Interviewer: A tyrosine on one of the target's helices sits among several of the binder's side chains. What are the two proteins?

Designer: The target is a bacterial HicA family toxin from a type II toxin-antitoxin system, and the binder is a nanobody. Every structure and binding outcome here comes from computational prediction, not measurement.

Interviewer: The target sequence is: MSKREKLLSRLQNSLNDVRFEEACKIAEWIDFKRKGGKGSHCTDAHEGENLLLNFQNRNSFIKPYQARQLLEMVEKYGRDQDLPD

The starting nanobody, numbered sequentially along its chain, is: QVQLQESGGGLVQAGGSLRLSCAVSGSGITILATDWYRQAPGKQRELVASLFDDGGTYYADSVKGRFTITRDNAKNTVYLQMNSLKPEDTAVYYCHAIIARGGDEINPSYYWGQGTQVTVSS

The two are predicted to dock like this:
């Protein structure tokens, strides 16, 4: 499986189990830029994309709906060359 | 079943103020986040402000310090207070909400209002 396919599978199988720091890193990998947030929040945007990714740190995890939004953006903008092994 | 109704738009002089309202109706819902977007003619729709269920907020740089998003929980109504308005704030403003129905936060639903026009004259 490609790196992108592995990441999509990871997210699809565990929407309740995405860590805050993981989500913020994935957003950066898919070229979302930090636009705001302090402490327990991470707010990122992508040029030309209307969807804002906002992650709230709730006991180390983000909310499932935030993970689903992240999954959608990985599907849209994720590229193997930008992702770690 | 779930409806978002905006109001409060209109014509205002530069430097003026407006307050937009978005009433969210429906039973068995939990509002996870509410947003205001705007779209000027010929432009892409852009995020203006967000209010999250823990009280956190986000503002686009172009409106930070001038706009304030708030919510009245008793009325399920979200407000956008817009101060020091500029002609470049002219747009149709849309309310948007992320809603868990029946407690389903894994597969939320997204709702848009129909939009309210804000026109700022110089």
């Amino acid at each position: 499986m490609s790196k992108r396919e592995k990441l999509l599978s990871r997210l699809q199988n565990s929407l309740n189990d995405v860590r805050f720091e993981e989500a913020c890193k994935i957003a950066e990998w898919i070229d979302f830029k930090r636009k705001g947030g302090k402490g327990s929040h991470c707010t990122d945007a992508h040029e030309g994309e209307n969807l804002l990714l906002n992650f709230q740190n709730r006991n180390s995890f983000i909310k499932p709906y935030q993970a689903r939004q992240l999954l959608e953006m990985v599907e849209k903008y994720g590229r193997d060359q930008d992702l770690p092994d | 079943q779930v409806q978002l109704q905006e109001s409060g738009g209109g014509l205002v002089q530069a430097g003026g103020s407006l307050r937009l309202s978005c009433a969210v109706s429906g039973s068995g819902i939990t509002i996870l986040a509410t947003d205001w977007y705007r779209q000027a003619p010929g432009k892409q729709r852009e995020l203006v402000a967000s209010l999250f269920d823990d009280g956190g907020t986000y503002y686009a740089d172009s409106v930070k310090g001038r706009f304030t998003i708030t919510r009245d929980n008793a009325k399920n109504t979200v407000y956008l207070q817009m101060n020091s308005l500029k002609p470049e704030d002219t747009a149709v403003y849309y309310c948007h909400a992320i809603i868990a129905r029946g407690g389903d936060e894994i597969n939320p639903s997204y709702y848009w209002g129909q939009g309210t026009q804000v026109t700022v004259s110089s």

How do they meet?

Designer: The binder's CDR1 and CDR3 loops surround that tyrosine, Tyr65, while CDR2 lies against the target's strands. Each round modifies the template, meaning the best design so far.

Interviewer: The first replacement is F52L, in CDR2, where Phe52 rests against the target's Asn54. What happens?

Designer: Predicted affinity rises, and this becomes the template. Leucine keeps that contact and also reaches the target's Gln56. A smaller, branched side chain probably fits this surface more easily than a rigid ring.

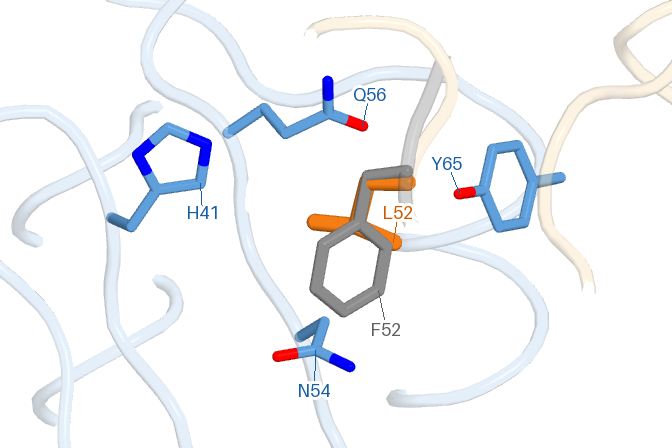
F52L beside His41, Asn54, Gln56 and Tyr65, with the old side chain gray, the new one orange and target residues blue. The close-ups each come from a single predicted structure, whose polar contacts are dashed; a bond that most other predictions lack is treated as absent in the text.

Interviewer: And Y58F? Tyr58, in CDR2, lies against the target's Thr43 and Leu52.

Designer: It is predicted to be neutral, so tyrosine stays. Phenylalanine retains both contacts and adds the target's Lys35, suggesting that the hydroxyl contributes little.

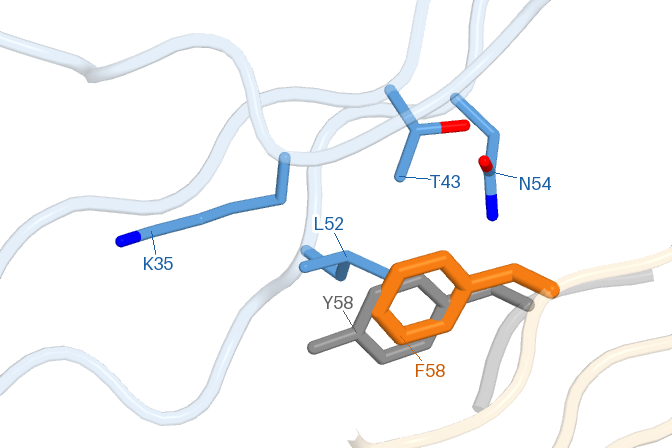
Y58F with the target's Lys35, Thr43, Leu52 and Asn54.

Interviewer: R101E reverses a charge in CDR3, where Arg101 has no consistent contact with the target.

Designer: The score is essentially unchanged, and arginine remains. Glutamate finds no lasting partner either, which probably explains the indifference.

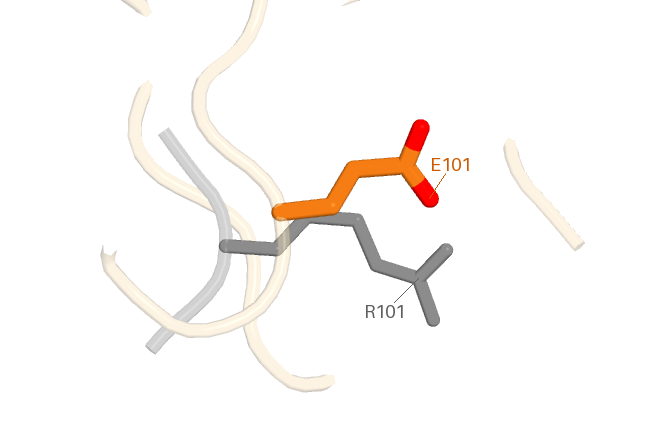
R101E, with no target residue near enough to draw.

Interviewer: What about N107H? Asn107, in CDR3, hydrogen-bonds to the target's Arg68.

Designer: Predicted affinity holds level, so the template stands. Histidine preserves the bond and leans against Arg68, apparently without adding much.

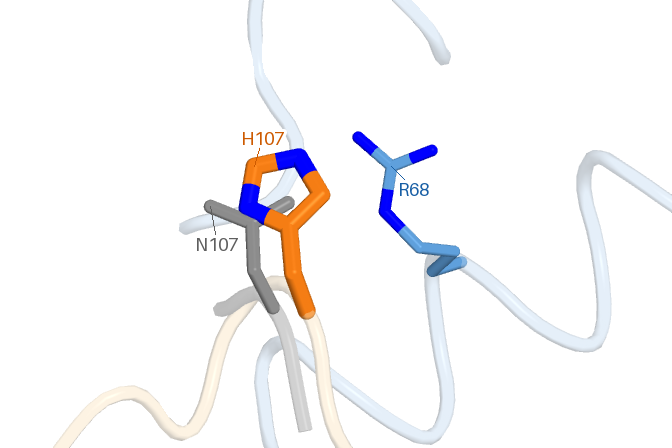
N107H beside the target's Arg68.

Interviewer: Next is S50R, in CDR2. Ser50 only grazes the target's Asn54.

Designer: Predicted binding is stronger, and arginine is carried forward. It lies along the target's Leu52, hydrogen-bonding to that residue's backbone and to Asn54, although the binder's Asp54 loses its packing against Gln56. Arginine's length likely delivers hydrogen-bond donors to groups that serine cannot reach.

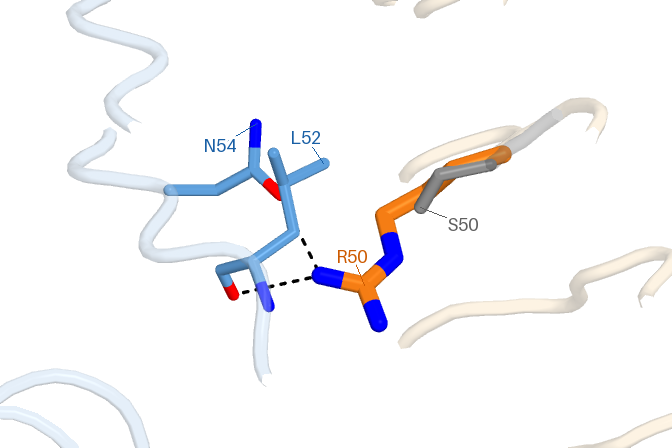
S50R with the target's Leu52 and Asn54.

Interviewer: D53E lengthens an acid in CDR2. Asp53 has a hydrogen bond to the target's Gln56 and a salt bridge with Lys63.

Designer: This design is inferior by the score, and aspartate stays. Glutamate keeps both interactions and presses against Lys63, which also gains a salt bridge with the binder's Glu105. The contacts don't explain the loss, though the longer chain may fit less comfortably.

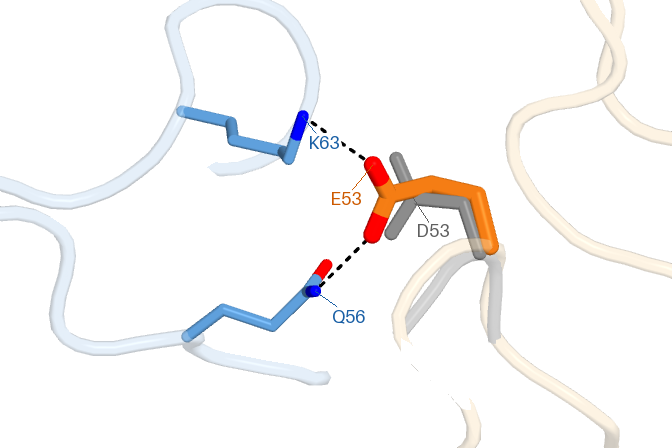
D53E with the target's Gln56 and Lys63.

Interviewer: How does I98L fare? Ile98, in CDR3, sits against the target's Tyr65.

Designer: Predicted affinity falls, so isoleucine is retained. Leucine still meets the ring, but the backbone hydrogen bond between the binder's Glu105 and Tyr65 disappears. Moving the side chain's branch point may shift how the loop sits.

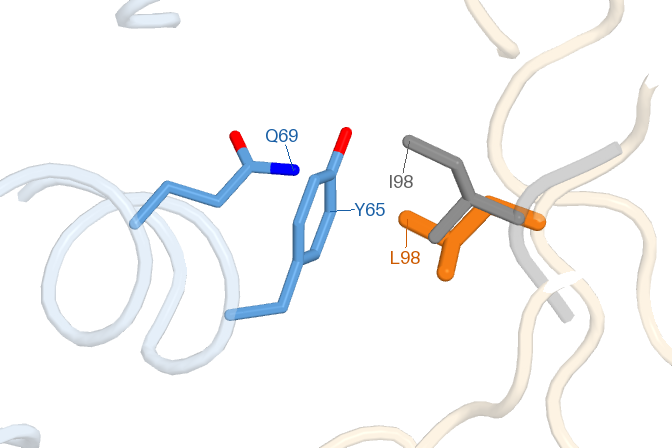
I98L beside the target's Tyr65 and Gln69.

Interviewer: Then G56Y, in CDR2, where Gly56 just brushes the target's His41.

Designer: The replacement is predicted to be beneficial and joins the template. Tyrosine lies against the target's Gly37 and His41, with hydrogen bonds to the Gly37 backbone and Thr43. The binder's Asp54 also regains its packing against Gln56. The ring seems to cover vacant surface while bringing a hydroxyl near polar partners.

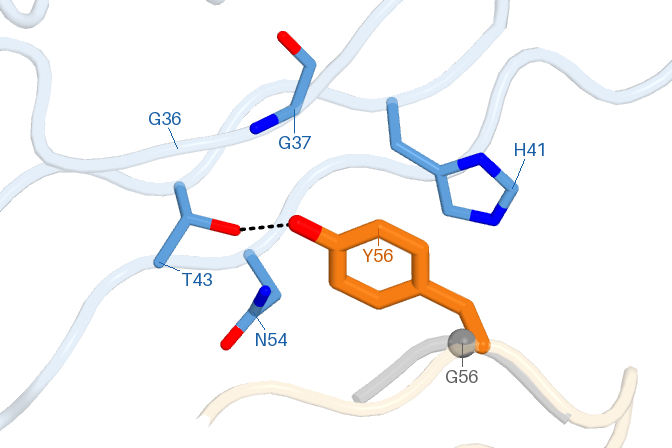
G56Y with the target's Gly36, Gly37, His41, Thr43 and Asn54.

Interviewer: Y56A trims that side chain, which touches the target's Gly37, His41 and Thr43, to a methyl group.

Designer: Predicted binding is weaker, and tyrosine stays. Alanine touches only His41, and the binder's Asp54 loses its packing again. Elsewhere, the binder's Arg45 gains a backbone hydrogen bond to Asn50 and its Ile106 meets Asn16, but these apparently cannot replace the tyrosine's contacts.

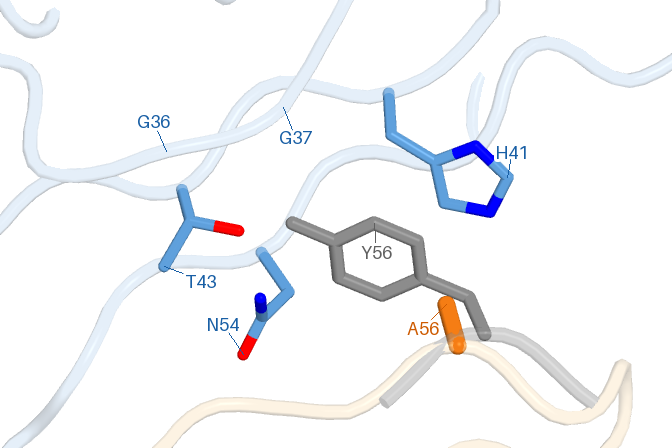
Y56A with the target's Gly36, Gly37, His41, Thr43 and Asn54.

Interviewer: What of I106D? Ile106, in CDR3, touches the target's Pro64 and makes a backbone hydrogen bond to Arg68.

Designer: The score hardly moves, leaving the template as it is. Aspartate still touches Pro64, but the Arg68 bond goes, along with the binder's Glu105 backbone bond and Asp54 packing. The contacts leave it unclear why this costs so little.

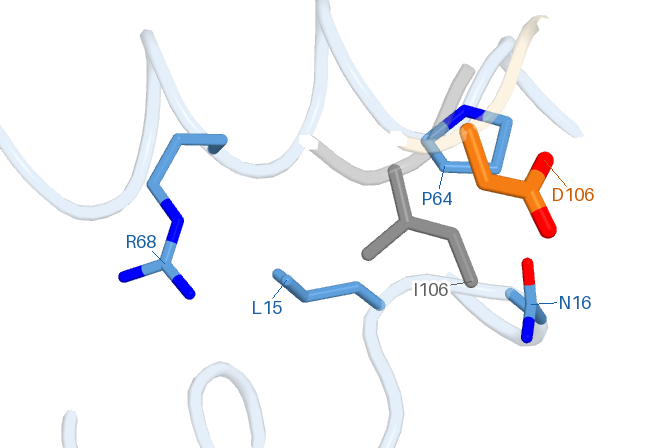
I106D with the target's Leu15, Asn16, Pro64 and Arg68.

Interviewer: L52F restores the original residue where the binder's Leu52 meets the target's Asn54 and Gln56.

Designer: Predicted affinity falls sharply, so leucine remains. Phenylalanine keeps those contacts and adds His41, but the binder's Arg50 loses both its packing and its backbone bond with the target's Leu52. The binder's Asp54 also loses its packing. The ring probably crowds a region that now holds Arg50 and Tyr56 as well.

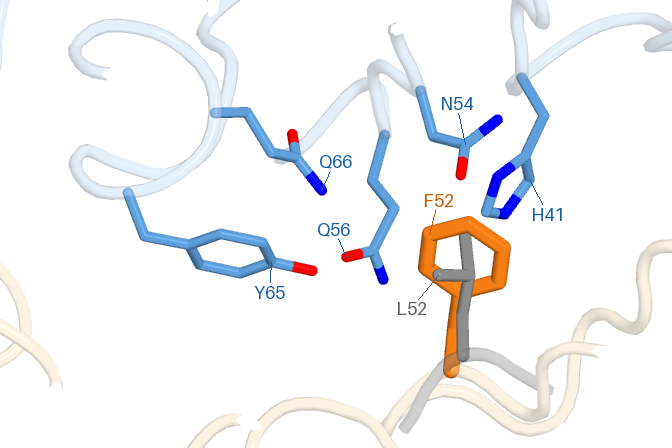
L52F with the target's His41, Asn54, Gln56, Tyr65 and Gln66.

Interviewer: Y56N puts an amide in place of the tyrosine that contacts the target's Gly37, His41 and Thr43.

Designer: It is predicted to be deleterious and is dropped. Asparagine touches only His41. The binder's Leu52 now meets that histidine too, but its Asp54 no longer hydrogen-bonds there. Taken with glycine and alanine, this suggests that the position needs reach, and that polarity alone is insufficient.

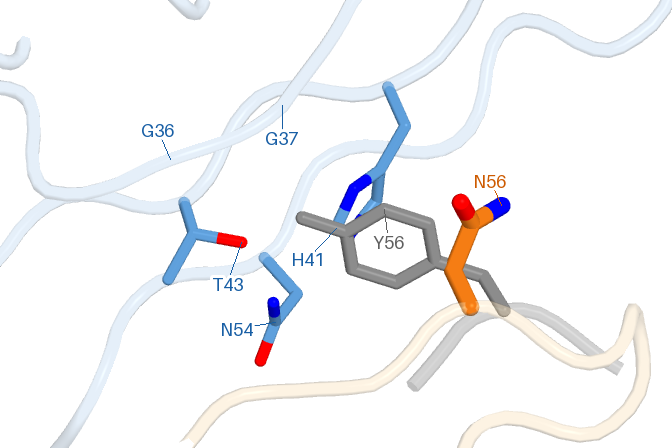
Y56N with the target's Gly36, Gly37, His41, Thr43 and Asn54.

Interviewer: In CDR1, Ala33 makes only glancing contact with the target's Tyr65. What does A33F do?

Designer: The result is inferior by the score, so alanine stays. Phenylalanine does settle against Tyr65, while the binder's Asp54 loses its packing on Gln56. Extra bulk may disturb an already well-surrounded ring.

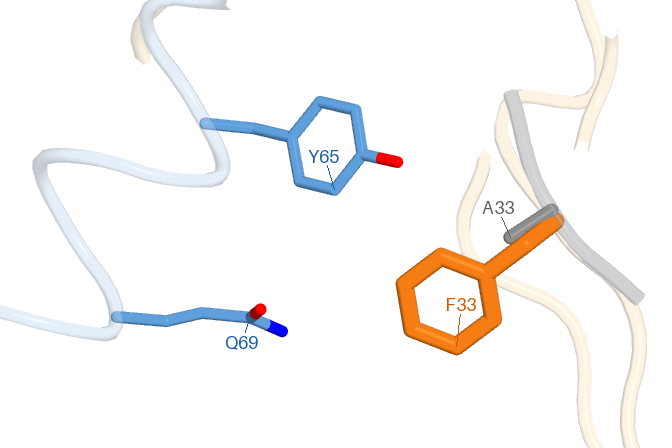
A33F beside the target's Tyr65 and Gln69.

Interviewer: D53S removes the acid that bonds to the target's Gln56 and Lys63.

Designer: Predicted binding weakens, and the template keeps aspartate. Serine scarcely reaches either partner, losing the hydrogen bond and salt bridge. Since glutamate also falls short, both charge and length appear to matter.

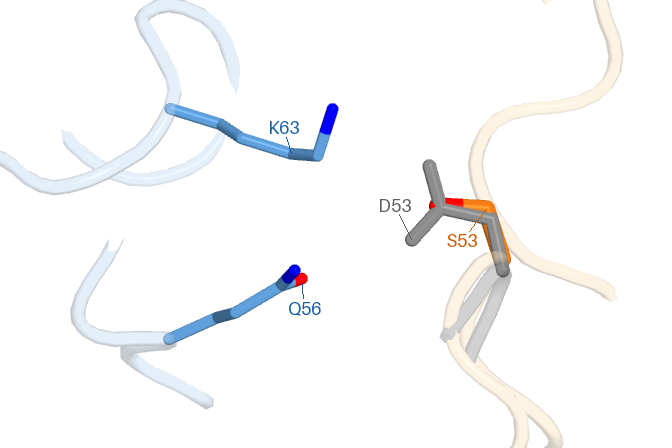
D53S with the target's Gln56 and Lys63.

Interviewer: And N107E, replacing the asparagine that hydrogen-bonds to the target's Arg68?

Designer: It is predicted to be neutral and is not adopted. Despite their opposite charges, glutamate and Arg68 hardly meet. The original bond seems to count for little.

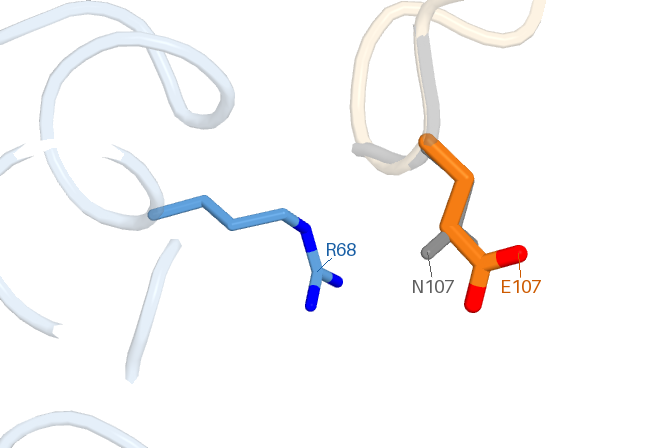
N107E beside the target's Arg68.

Interviewer: L32F changes a CDR1 leucine that rests against the target's Tyr65.

Designer: Predicted affinity is about the same, so leucine stays. Phenylalanine maintains the contact, while the binder's Asp54 loses its packing on Gln56. Either hydrophobic side chain seems adequate here.

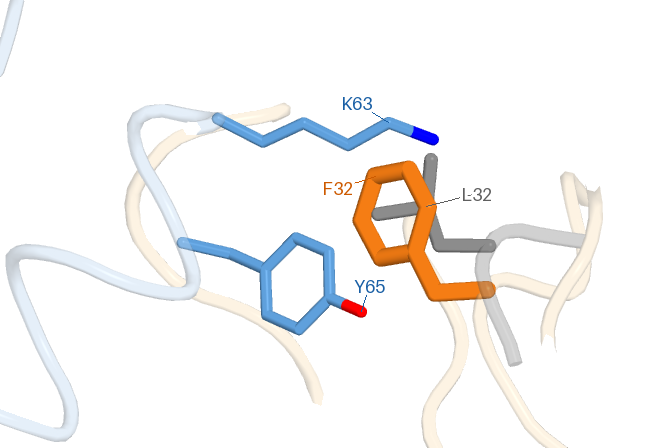
L32F with the target's Lys63 and Tyr65.

Interviewer: Which design is best overall?

Designer: The one carrying S50R/F52L/G56Y is far superior to the start by the score, with moderate confidence in its predicted interface. Its sequence is: QVQLQESGGGLVQAGGSLRLSCAVSGSGITILATDWYRQAPGKQRELVARLLDDGYTYYADSVKGRFTITRDNAKNTVYLQMNSLKPEDTAVYYCHAIIARGGDEINPSYYWGQGTQVTVSS

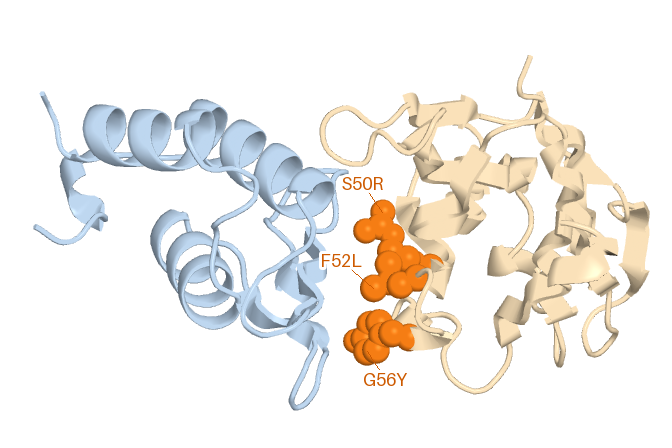
The final complex, with the target pale blue, the binder pale orange and side chains that differ from the start as orange spheres.

Interviewer: So what does this target want from a binder?

Designer: The predictions favor a closely fitted CDR2. That means a long hydrogen-bond donor, Arg50, for the target's Leu52 and Asn54, and a compact leucine at binder position 52. They also favor a short acid, Asp53, facing Gln56 and Lys63, and a large polar aromatic, Tyr56, spanning Gly37, His41 and Thr43. The binder's Asp54 supplies further hydrogen bonds, and either ring tried at 58 serves.

Around the target's Tyr65, the predictions favor keeping the binder's Ile98 and small Ala33, with Leu32 and Pro108 completing the hydrophobic contact. Binder positions 101, 106 and 107 tolerate the replacements tried. They disfavor phenylalanine at 33 and especially at 52, leucine at 98, a longer or uncharged residue at 53, and small side chains at 56.